# Editing an antibody Fv against a Heteroscleromorpha SCP domain-containing protein

The target was an SCP domain-containing protein from Heteroscleromorpha.

Target sequence: MGCCCCKGSNGPDEFSKDLLAAHNRYRRKHGSPPLKWSAEAAAKAQEWADHLASTGSLQHGNHDGMGQNLAYYSGGTLTASYTAEMWYNEIKDYSFDRPGFSSSTGHFTQLLWASSKEAGFGYTVRGQTTYVVANYLPAGNVQGRFEQNVKPAV

Starting Fv, with heavy (HC) and light (LC) chains each numbered sequentially: VH: QVQLVQSGAEVKKPGASVKVSCKASGYIFENYVISWVRQAPGQGIEWMGWILQKYGMFNYAQKVQGRVTMTTDRSTSTAYMDLRSLRSDDTAVYYCARGKITHSAGIAVRDGIDVWGQGTTVTVSS VL: DVVMTQSPLSLPVTLGQPASISCRSSQSLLDINGETLLNWFQQRPGQSPRRLIYKVSNRDSGVPDRFSGSGSGTDFTLKISRVEAEDVGFYYCMQNVRLPFTFGGGTKVEIK

This is the structural model for those sequences.
């Protein structure tokens, strides 16, 4: 059967359900409230994932002030569980004693960002390459706000 | 010491199946990819597929798609390759090999194959 | 599939002399990070392959410094600065930028 997921759906598909659940598992581990699904964030995330696949590059965009995490994998389809772990594992480079933004930890801090309430995801597989886009409302990684929004595991 | 120890040689008839095991030691098994490759007598090396079961990720080479199943057992640190509907041209030494997916800044890539098992000779003859 | 072509197929060398093995790919092996994913393996007689080089020029742990790799784009070279008796065997290049992973046909290094 062709693309059944092309029907207009306002709810998350299986990949997005799994990725949201993985986010919320990590967030609970760190005392952050769970994220809820946003169809608007997801629509823009999917548009951007399609764009990234068409250009073959990995750049932020089409987020209208939402926070954004990106993932890329050149070895086939990327699963939601691996995507979430890839972003979360930046924790190994993050210092809770010196909270702040770094390009090497920005995915982790946005994933956990306590004040972010909603998320939406898009992904595109082109050939053997997967692009994943996550948009977050409100945006995380706000300078000066890391200590309150990114806490150690409880 | 990273080590991959495979099951012993097998002699099979066409149409049968073979299941080769690959026991890993010396590293955190579930965090690495297990690839399977084969080498027919006097021939080059052919990649068959890979699995990273912890995350539900795998790919099979098109030539064996539909005939191969790759699995792992985390509790015994053992990978398995089950090849069905064997043909005489499946005669080869089969290797398991370790690899990984590395990632930085949201970009995941394969690092290839670093450590190989000792090989398992599978002979398919009528 | 990415075709990997090695030359020569057979390389007789004198002990202590240099050896050079060429590998050419049918397409670029560059990934999104700007890394070139080309590997070299050694298979001694009766043994399984052993990785020598990854990402064109990085020697694996325990690999003697007489082995070096170079190249870019689609053209790659493995060099042995001074061949030793233990270097006899087959050498394979492999790409891991696209599935299926593909290997060159091999180069047999032997002492003449």
């Amino acid at each position: 059967m062709g693309c059944c997921c092309c029907k207009g759906s306002n709810g998350p598909d299986e990949f997005s359900k799994d990725l949201l659940a993985a986010h919320n598992r990590y967030r609970r581990k760190h005392g952050s409230p769970p994220l809820k699904w946003s169809a608007e964030a997801a629509a823009k995330a999917q548009e951007w994932a399609d764009h990234l696949a068409s250009t073959g590059s990995l750049q932020h965009g089409n987020h209208d002030g939402m926070g954004q995490n990106l993932a890329y994998y050149s070895g086939g389809t990327l699963t939601a569980s691996y995507t979430a772990e890839m972003w979360y594992n930046e924790i190994k480079d993050y210092s809770f004693d010196r909270p702040g933004f770094s390009s090497s930890t920005g995915h982790f801090t946005q994933l956990l960002w306590a004040s972010s309430k909603e998320a939406g995801f898009g992904y595109t597989v082109r050939g053997q390459t997967t692009y994943v886009v996550a948009n977050y409302l409100p945006a995380g990684n706000v300078q000066g706000r890391f200590e309150q929004n990114v806490k150690p595991a409880v | 010491q990273v080590q991959l120890v495979q099951s012993g040689a097998e002699v099979k008839k066409p149409g049968a199946s073979v299941k080769v095991s690959c026991k890993a030691s010396g590293y955190i098994f579930e965090n690495y990819v297990i690839s399977w490759v084969r080498q027919a007598p006097g021939q080059g090396i052919e990649w068959m597929g890979w699995i990273l079961q912890k995350y539900g990720m795998f790919n099979y080479a098109q030539k064996v798609q539909g005939r191969v199943t790759m699995t792992t057992d985390r509790s015994t640190s053992t990978a398995y390759m089950d090849l069905r509907s064997l043909r005489s041209d499946d005669t080869a030494v089969y290797y398991c090999a370790r690899g990984k997916i590395t990632h930085s800044a949201g970009i995941a890539v394969r690092d290839g194959i670093d450590v190989w098992g000792q090989g398992t000779t599978v002979t398919v003859s009528s | 599939d990415v075709v990997m072509t090695q030359s020569p197929l057979s390389l007789p060398v004198t002990l202590g002399q240099p050896a050079s093995i060429s590998c050419r790919s049918s397409q670029s092996l560059l990934d999104i990070n700007g890394e070139t994913l080309l590997n070299w393996f050694q298979q001694r007689p009766g043994q399984s392959p052993r990785r020598l080089i990854y990402k064109v020029s990085n020697r694996d742990s325990g690999v003697p410094d007489r082995f070096s790799g170079s190249g870019s784009g689609t053209d790659f070279t493995l060099k042995i600065s001074r061949v030793e008796a233990e270097d006899v065997g087959f050498y394979y290049c492999m790409q891991n930028v696209r599935l299926p992973f593909t290997f060159g046909g091999g180069t047999k290094v032997e002492i003449k």

Nothing here was measured, and every structure and outcome is a computed prediction.

## HC Y55A

The HC Y55A variant showed a large loss of predicted affinity. In the starting design, which served as the first template, this CDR-H2 tyrosine lay against the target's helical residues S81, Y82 and E85. It also hydrogen-bonded to E85 and made a backbone hydrogen bond to target T79.

With alanine, the Fv could not be placed reliably on the target, so there were no new contacts to inspect. A methyl group covers little of the surface that a tyrosine does, and the helix probably needed that cover. This edit removed ring and hydroxyl together, so it could not tell them apart. The template kept Y55.

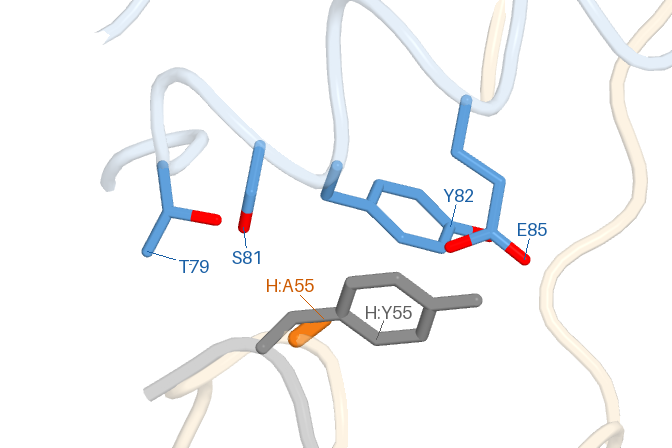
HC Y55A beside target T79, S81, Y82 and E85, with the old side chain in gray, the new one in orange and target residues in blue. In every panel, a dashed line is a polar contact in that particular model; the discussion ignores those that don't recur across predictions.

## HC G106L

For HC G106L, the computed verdict was a severe loss. G106, in CDR-H3, had shared a main-chain hydrogen bond with Y72 on a target strand, whereas the leucine variant had no trustworthy binding geometry.

Such pairing brings two backbones close together, here in a spot surrounded by target L58, L70, M86 and W87. Leucine may have found no room, or the loop may have needed backbone angles that only glycine adopts easily. The glycine stayed.

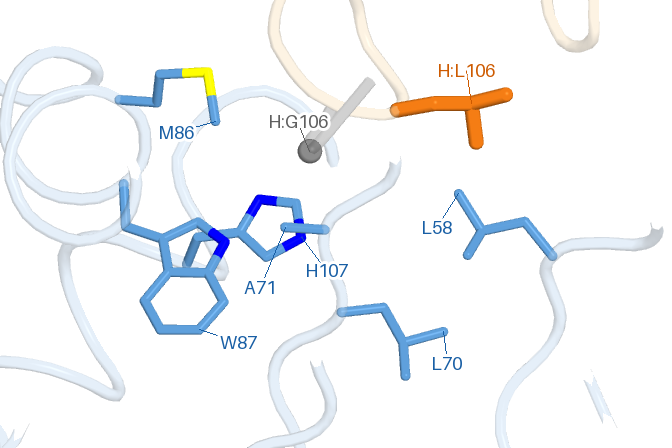
HC G106L with target L58, L70, A71, M86, W87 and H107.

## HC T102S

With HC T102S, binding was expected to strengthen. Neither threonine nor serine at this CDR-H3 position touched the target consistently, so the contacts did not explain the gain.

The position sat between HC I101 and H103, both of which rested on target Y82. Removing the β-branch might have let that stretch settle more comfortably, though this is conjecture. S102 entered the template.

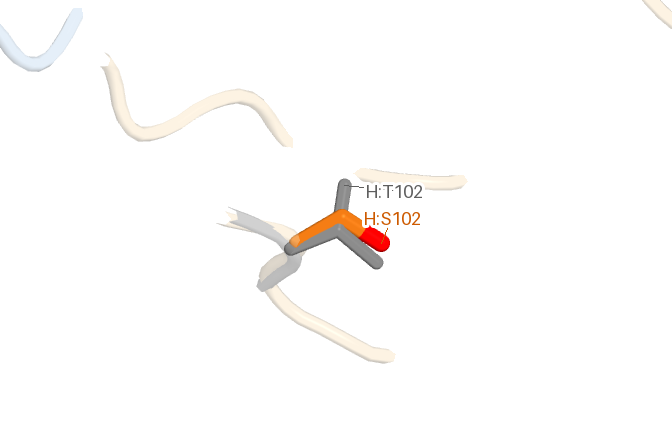
HC T102S, with no target residue near enough to be drawn.

## HC V109T

HC V109T weakened predicted binding relative to the template. The CDR-H3 valine only grazed target Y73 and S74, and threonine did the same.

The two side chains have nearly the same shape, but threonine replaces a methyl with a hydroxyl. That hydroxyl gained no hydrogen bond to the target and may have been costly to shield from water. The unchanged contacts offered no firmer explanation, and V109 was retained.

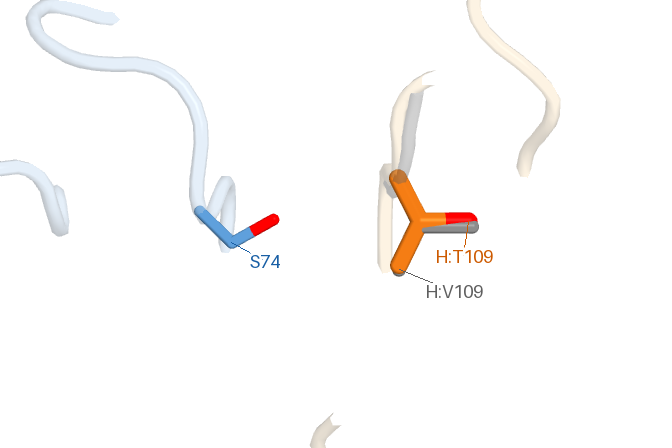
HC V109T next to target S74.

## HC G56T

Modelled binding was essentially preserved under HC G56T. Both the glycine and the threonine made only glancing contact with target T79. This CDR-H2 position apparently had room for a small side chain but nothing useful for threonine to reach. The edit was not carried forward.

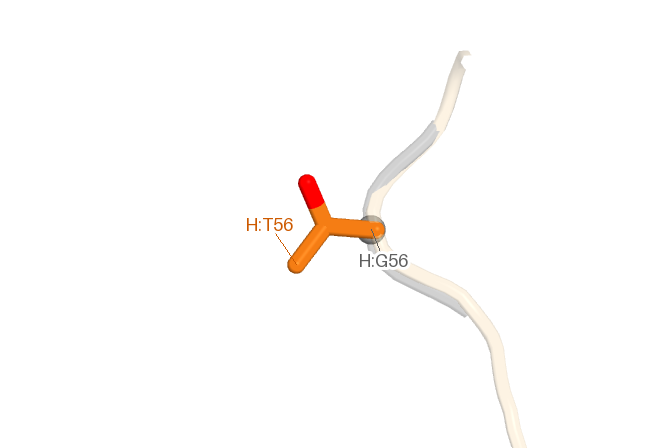
HC G56T, shown without target residues because none lay close enough.

## HC R110Q

Once HC R110Q was made, the Fv was predicted to hold the target more tightly than the template did. The CDR-H3 arginine had leaned on target Y73 and G75 and hydrogen-bonded to the backbone of S74. Glutamine still lay against Y73 and G75, but its hydrogen bond went to Y73.

The arginine had no salt bridge to the target to lose. A shorter, neutral amide, able both to donate and to accept hydrogen bonds, plausibly suited this uncharged patch better. Q110 joined the template.

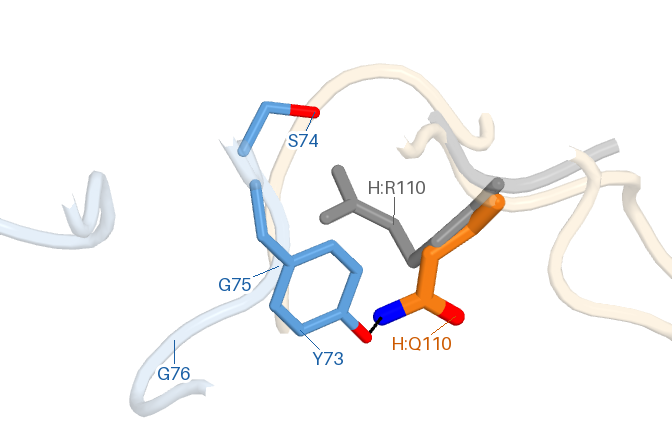
HC R110Q with target Y73, S74, G75 and G76.

## HC N31D, HC Y55F, HC D111L and LC V97H

The variant combining HC N31D, HC Y55F, HC D111L and LC V97H gained predicted affinity. HC positions 31, in CDR-H1, and 111, in CDR-H3, had no persistent target contact before or after. LC position 97, in CDR-L3, just brushed target S74 as either valine or histidine.

The clearest change was at HC position 55. Phenylalanine gave up the hydrogen bond to target E85 and a backbone hydrogen bond to S81 present in this template. It kept the backbone bond to T79 and the packing against S81, Y82 and E85. Set beside the alanine result, this suggested that the ring mattered and the hydroxyl was dispensable. No single edit could be credited with the gain, and all four went into the template.

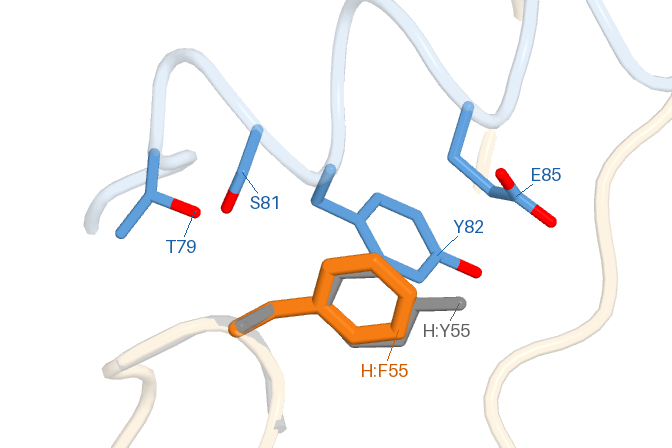
HC Y55F, one edit of this variant, against target T79, S81, Y82 and E85.

## HC A105R

The computed verdict on HC A105R was a gain. Alanine at this CDR-H3 position had only skimmed target E90 and H107. Arginine reached a target loop and hydrogen-bonded to S104.

Its length and hydrogen-bond donors probably let it use a polar surface that alanine could not. The nearby negative charge of E90 might also have helped, although no salt bridge was seen. R105 was carried forward.

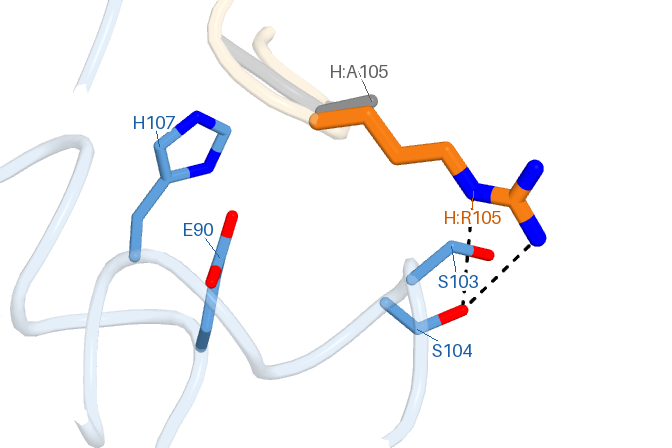
HC A105R among target E90, S103, S104 and H107.

## LC L99S

With LC L99S, binding was expected to weaken. The CDR-L3 leucine had rested on target G75 and made a backbone hydrogen bond to Q128. Serine lost both interactions and simply lay against Q128. Meanwhile, HC N59 picked up hydrogen bonds to Q128 and the backbone of G75.

Those new bonds evidently did not compensate. A target glycine leaves its backbone open to a nonpolar side chain, and leucine probably covered that surface better than the small, polar serine. L99 stayed.

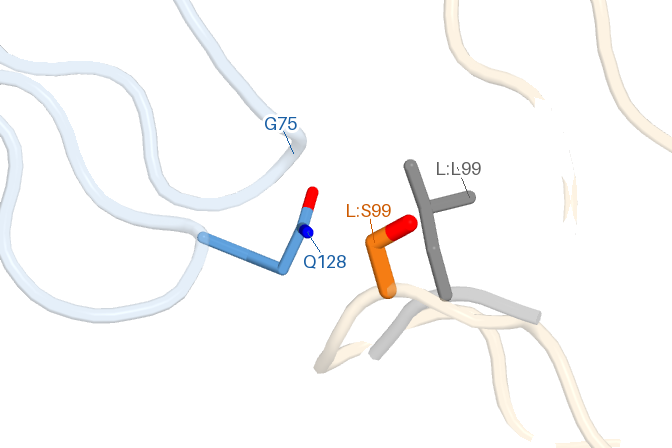
LC L99S beside target G75 and Q128.

## HC W50N, HC M57L, HC G106M and LC R98T

Together, HC W50N, HC M57L, HC G106M and LC R98T weakened predicted binding drastically. In the template's CDR-H2, W50 lay on target Y73, while M57 nestled among Y73, L78, T79 and Y82. HC G106 paired with the Y72 backbone, and LC R98, in CDR-L3, was at the fringe of Q128. The variant gave no dependable model of the complex.

G106M was a natural suspect, given the earlier leucine result. However, asparagine also removed a broad aromatic surface, and leucine replaced a flexible methionine with a branched side chain. The damage could not be apportioned, and none of the edits was kept.

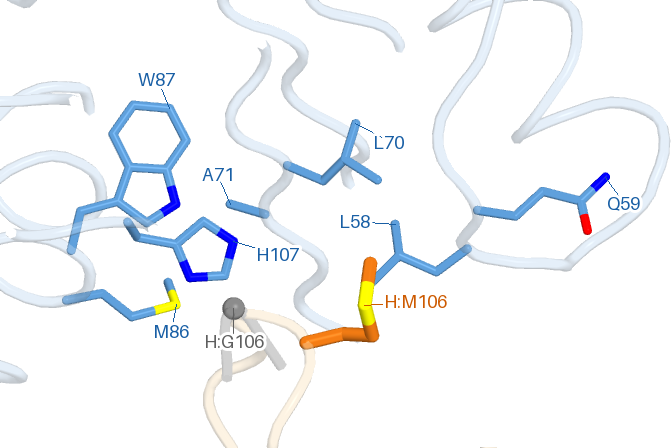
HC G106M, with the variant laid onto the earlier design's pose, near target L58, L70, A71, M86, W87 and H107.

## HC N59T

Under HC N59T, modelled binding stayed about the same. Asparagine and threonine at this CDR-H2 position each made only marginal contact with target G75. The hydrogen bonds that N59 had formed in the LC L99S variant were absent from the template, so there was presumably little to lose. The template kept N59.

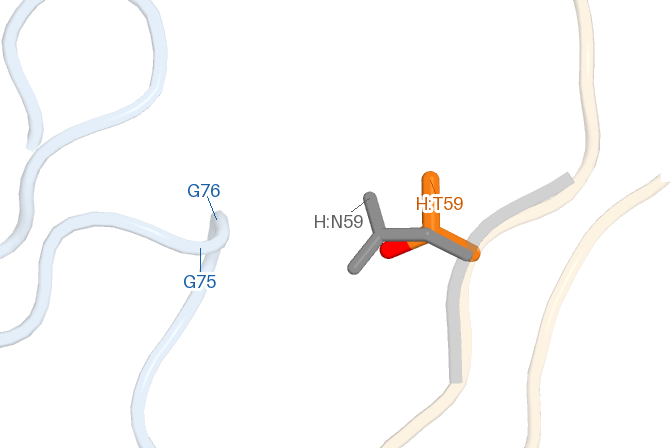
HC N59T near target G75 and G76.

## HC F55I

With HC F55I, the Fv was predicted to hold the target far more loosely than the template did. Isoleucine retained the backbone hydrogen bond to target T79 and the contact with Y82, but no longer covered S81 or E85. Its neighbours suffered too, as HC L52 came away from Y82 and HC M57 from L78.

Hydrophobicity alone was therefore unlikely to be enough. Tyrosine and phenylalanine were tolerated where alanine and isoleucine were not, which suggested that a flat ring both spanned the helix surface and supported the surrounding CDR-H2 packing. F55 remained.

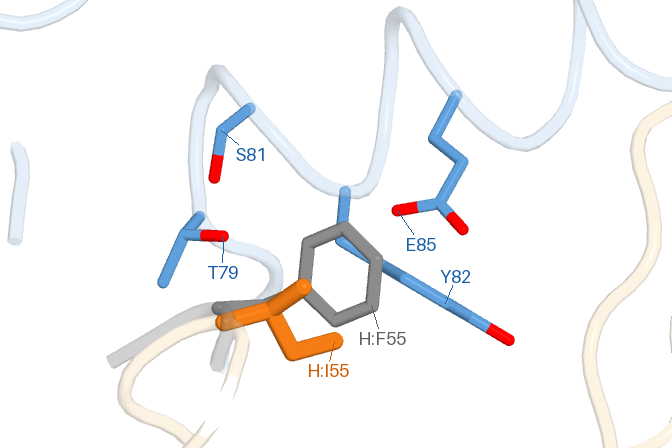
HC F55I against target T79, S81, Y82 and E85.

## HC A108P

The HC A108P variant showed a large drop in predicted affinity. The CDR-H3 alanine had made a main-chain hydrogen bond with target Y72 and sat against Y73. Proline touched Y72, Y73, Y82 and M86, and HC H103 gained a hydrogen bond to Y82. However, the main-chain bonds to Y72 disappeared at both HC position 108 and HC G106.

Proline has no amide hydrogen to donate and restricts the backbone, so it probably disrupted the loop's pairing with the target strand. Broader side-chain contact did not make up for that, and A108 was kept.

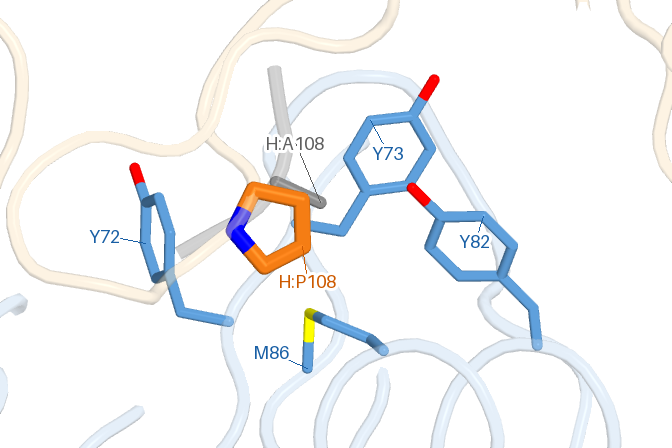
HC A108P with target Y72, Y73, Y82 and M86.

## HC G106L

Applied to the current template, HC G106L again drew a computed verdict of severe loss. Glycine still paired with the backbone of target Y72, and the leucine variant again could not be positioned with any certainty. The intervening edits, including the adjacent HC R105, had apparently done nothing to accommodate a bulky residue here. G106 stayed.

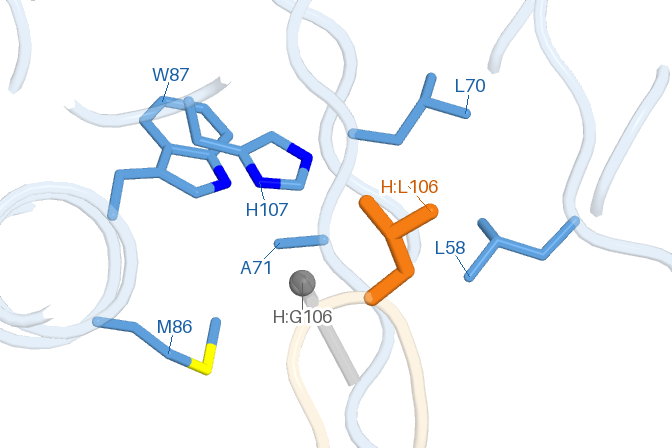
HC G106L in the current template, surrounded by target L58, L70, A71, M86, W87 and H107.

## The resulting design and the target's preferences

The best design was the template reached with HC A105R. It carried HC N31D, Y55F, T102S, A105R, R110Q and D111L, along with LC V97H. It was predicted to bind far better than the starting design, and its interface was modelled with confidence.

Final sequence: VH: QVQLVQSGAEVKKPGASVKVSCKASGYIFEDYVISWVRQAPGQGIEWMGWILQKFGMFNYAQKVQGRVTMTTDRSTSTAYMDLRSLRSDDTAVYYCARGKISHSRGIAVQLGIDVWGQGTTVTVSS VL: DVVMTQSPLSLPVTLGQPASISCRSSQSLLDINGETLLNWFQQRPGQSPRRLIYKVSNRDSGVPDRFSGSGSGTDFTLKISRVEAEDVGFYYCMQNHRLPFTFGGGTKVEIK

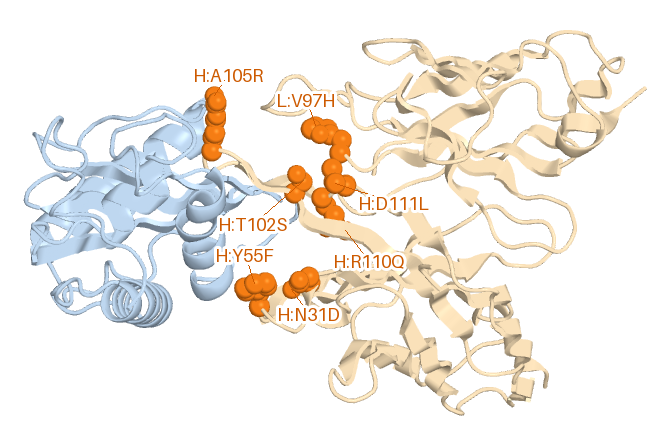
The whole final complex, with the target in pale blue, the binder in pale orange and side chains that differ from the start as orange spheres.

The predictions favored a CDR-H3 that paired its backbone with target Y72, using glycine at HC 106 and alanine at HC 108. HC I107 and LC I32 added nonpolar contact with the same tyrosine. Around target Y73 and Y82, the model placed HC W50, L52, M57, I101 and H103, although none was tested alone. HC 55 called for an aromatic ring across S81, Y82 and E85, with the hydroxyl apparently optional.

At the edges, the predictions favored a long hydrogen-bond donor at HC 105 reaching target S104, a neutral amide at HC 110 beside Y73, and leucine at LC 99 over G75. Serine was preferred at HC 102 for reasons the contacts did not show, while threonine at HC 56 or 59 made little difference.

The predictions argued most strongly against bulk at HC 106, proline at HC 108 and a small or branched aliphatic residue at HC 55. They also disfavored the polar replacements tried at HC 109 and LC 99.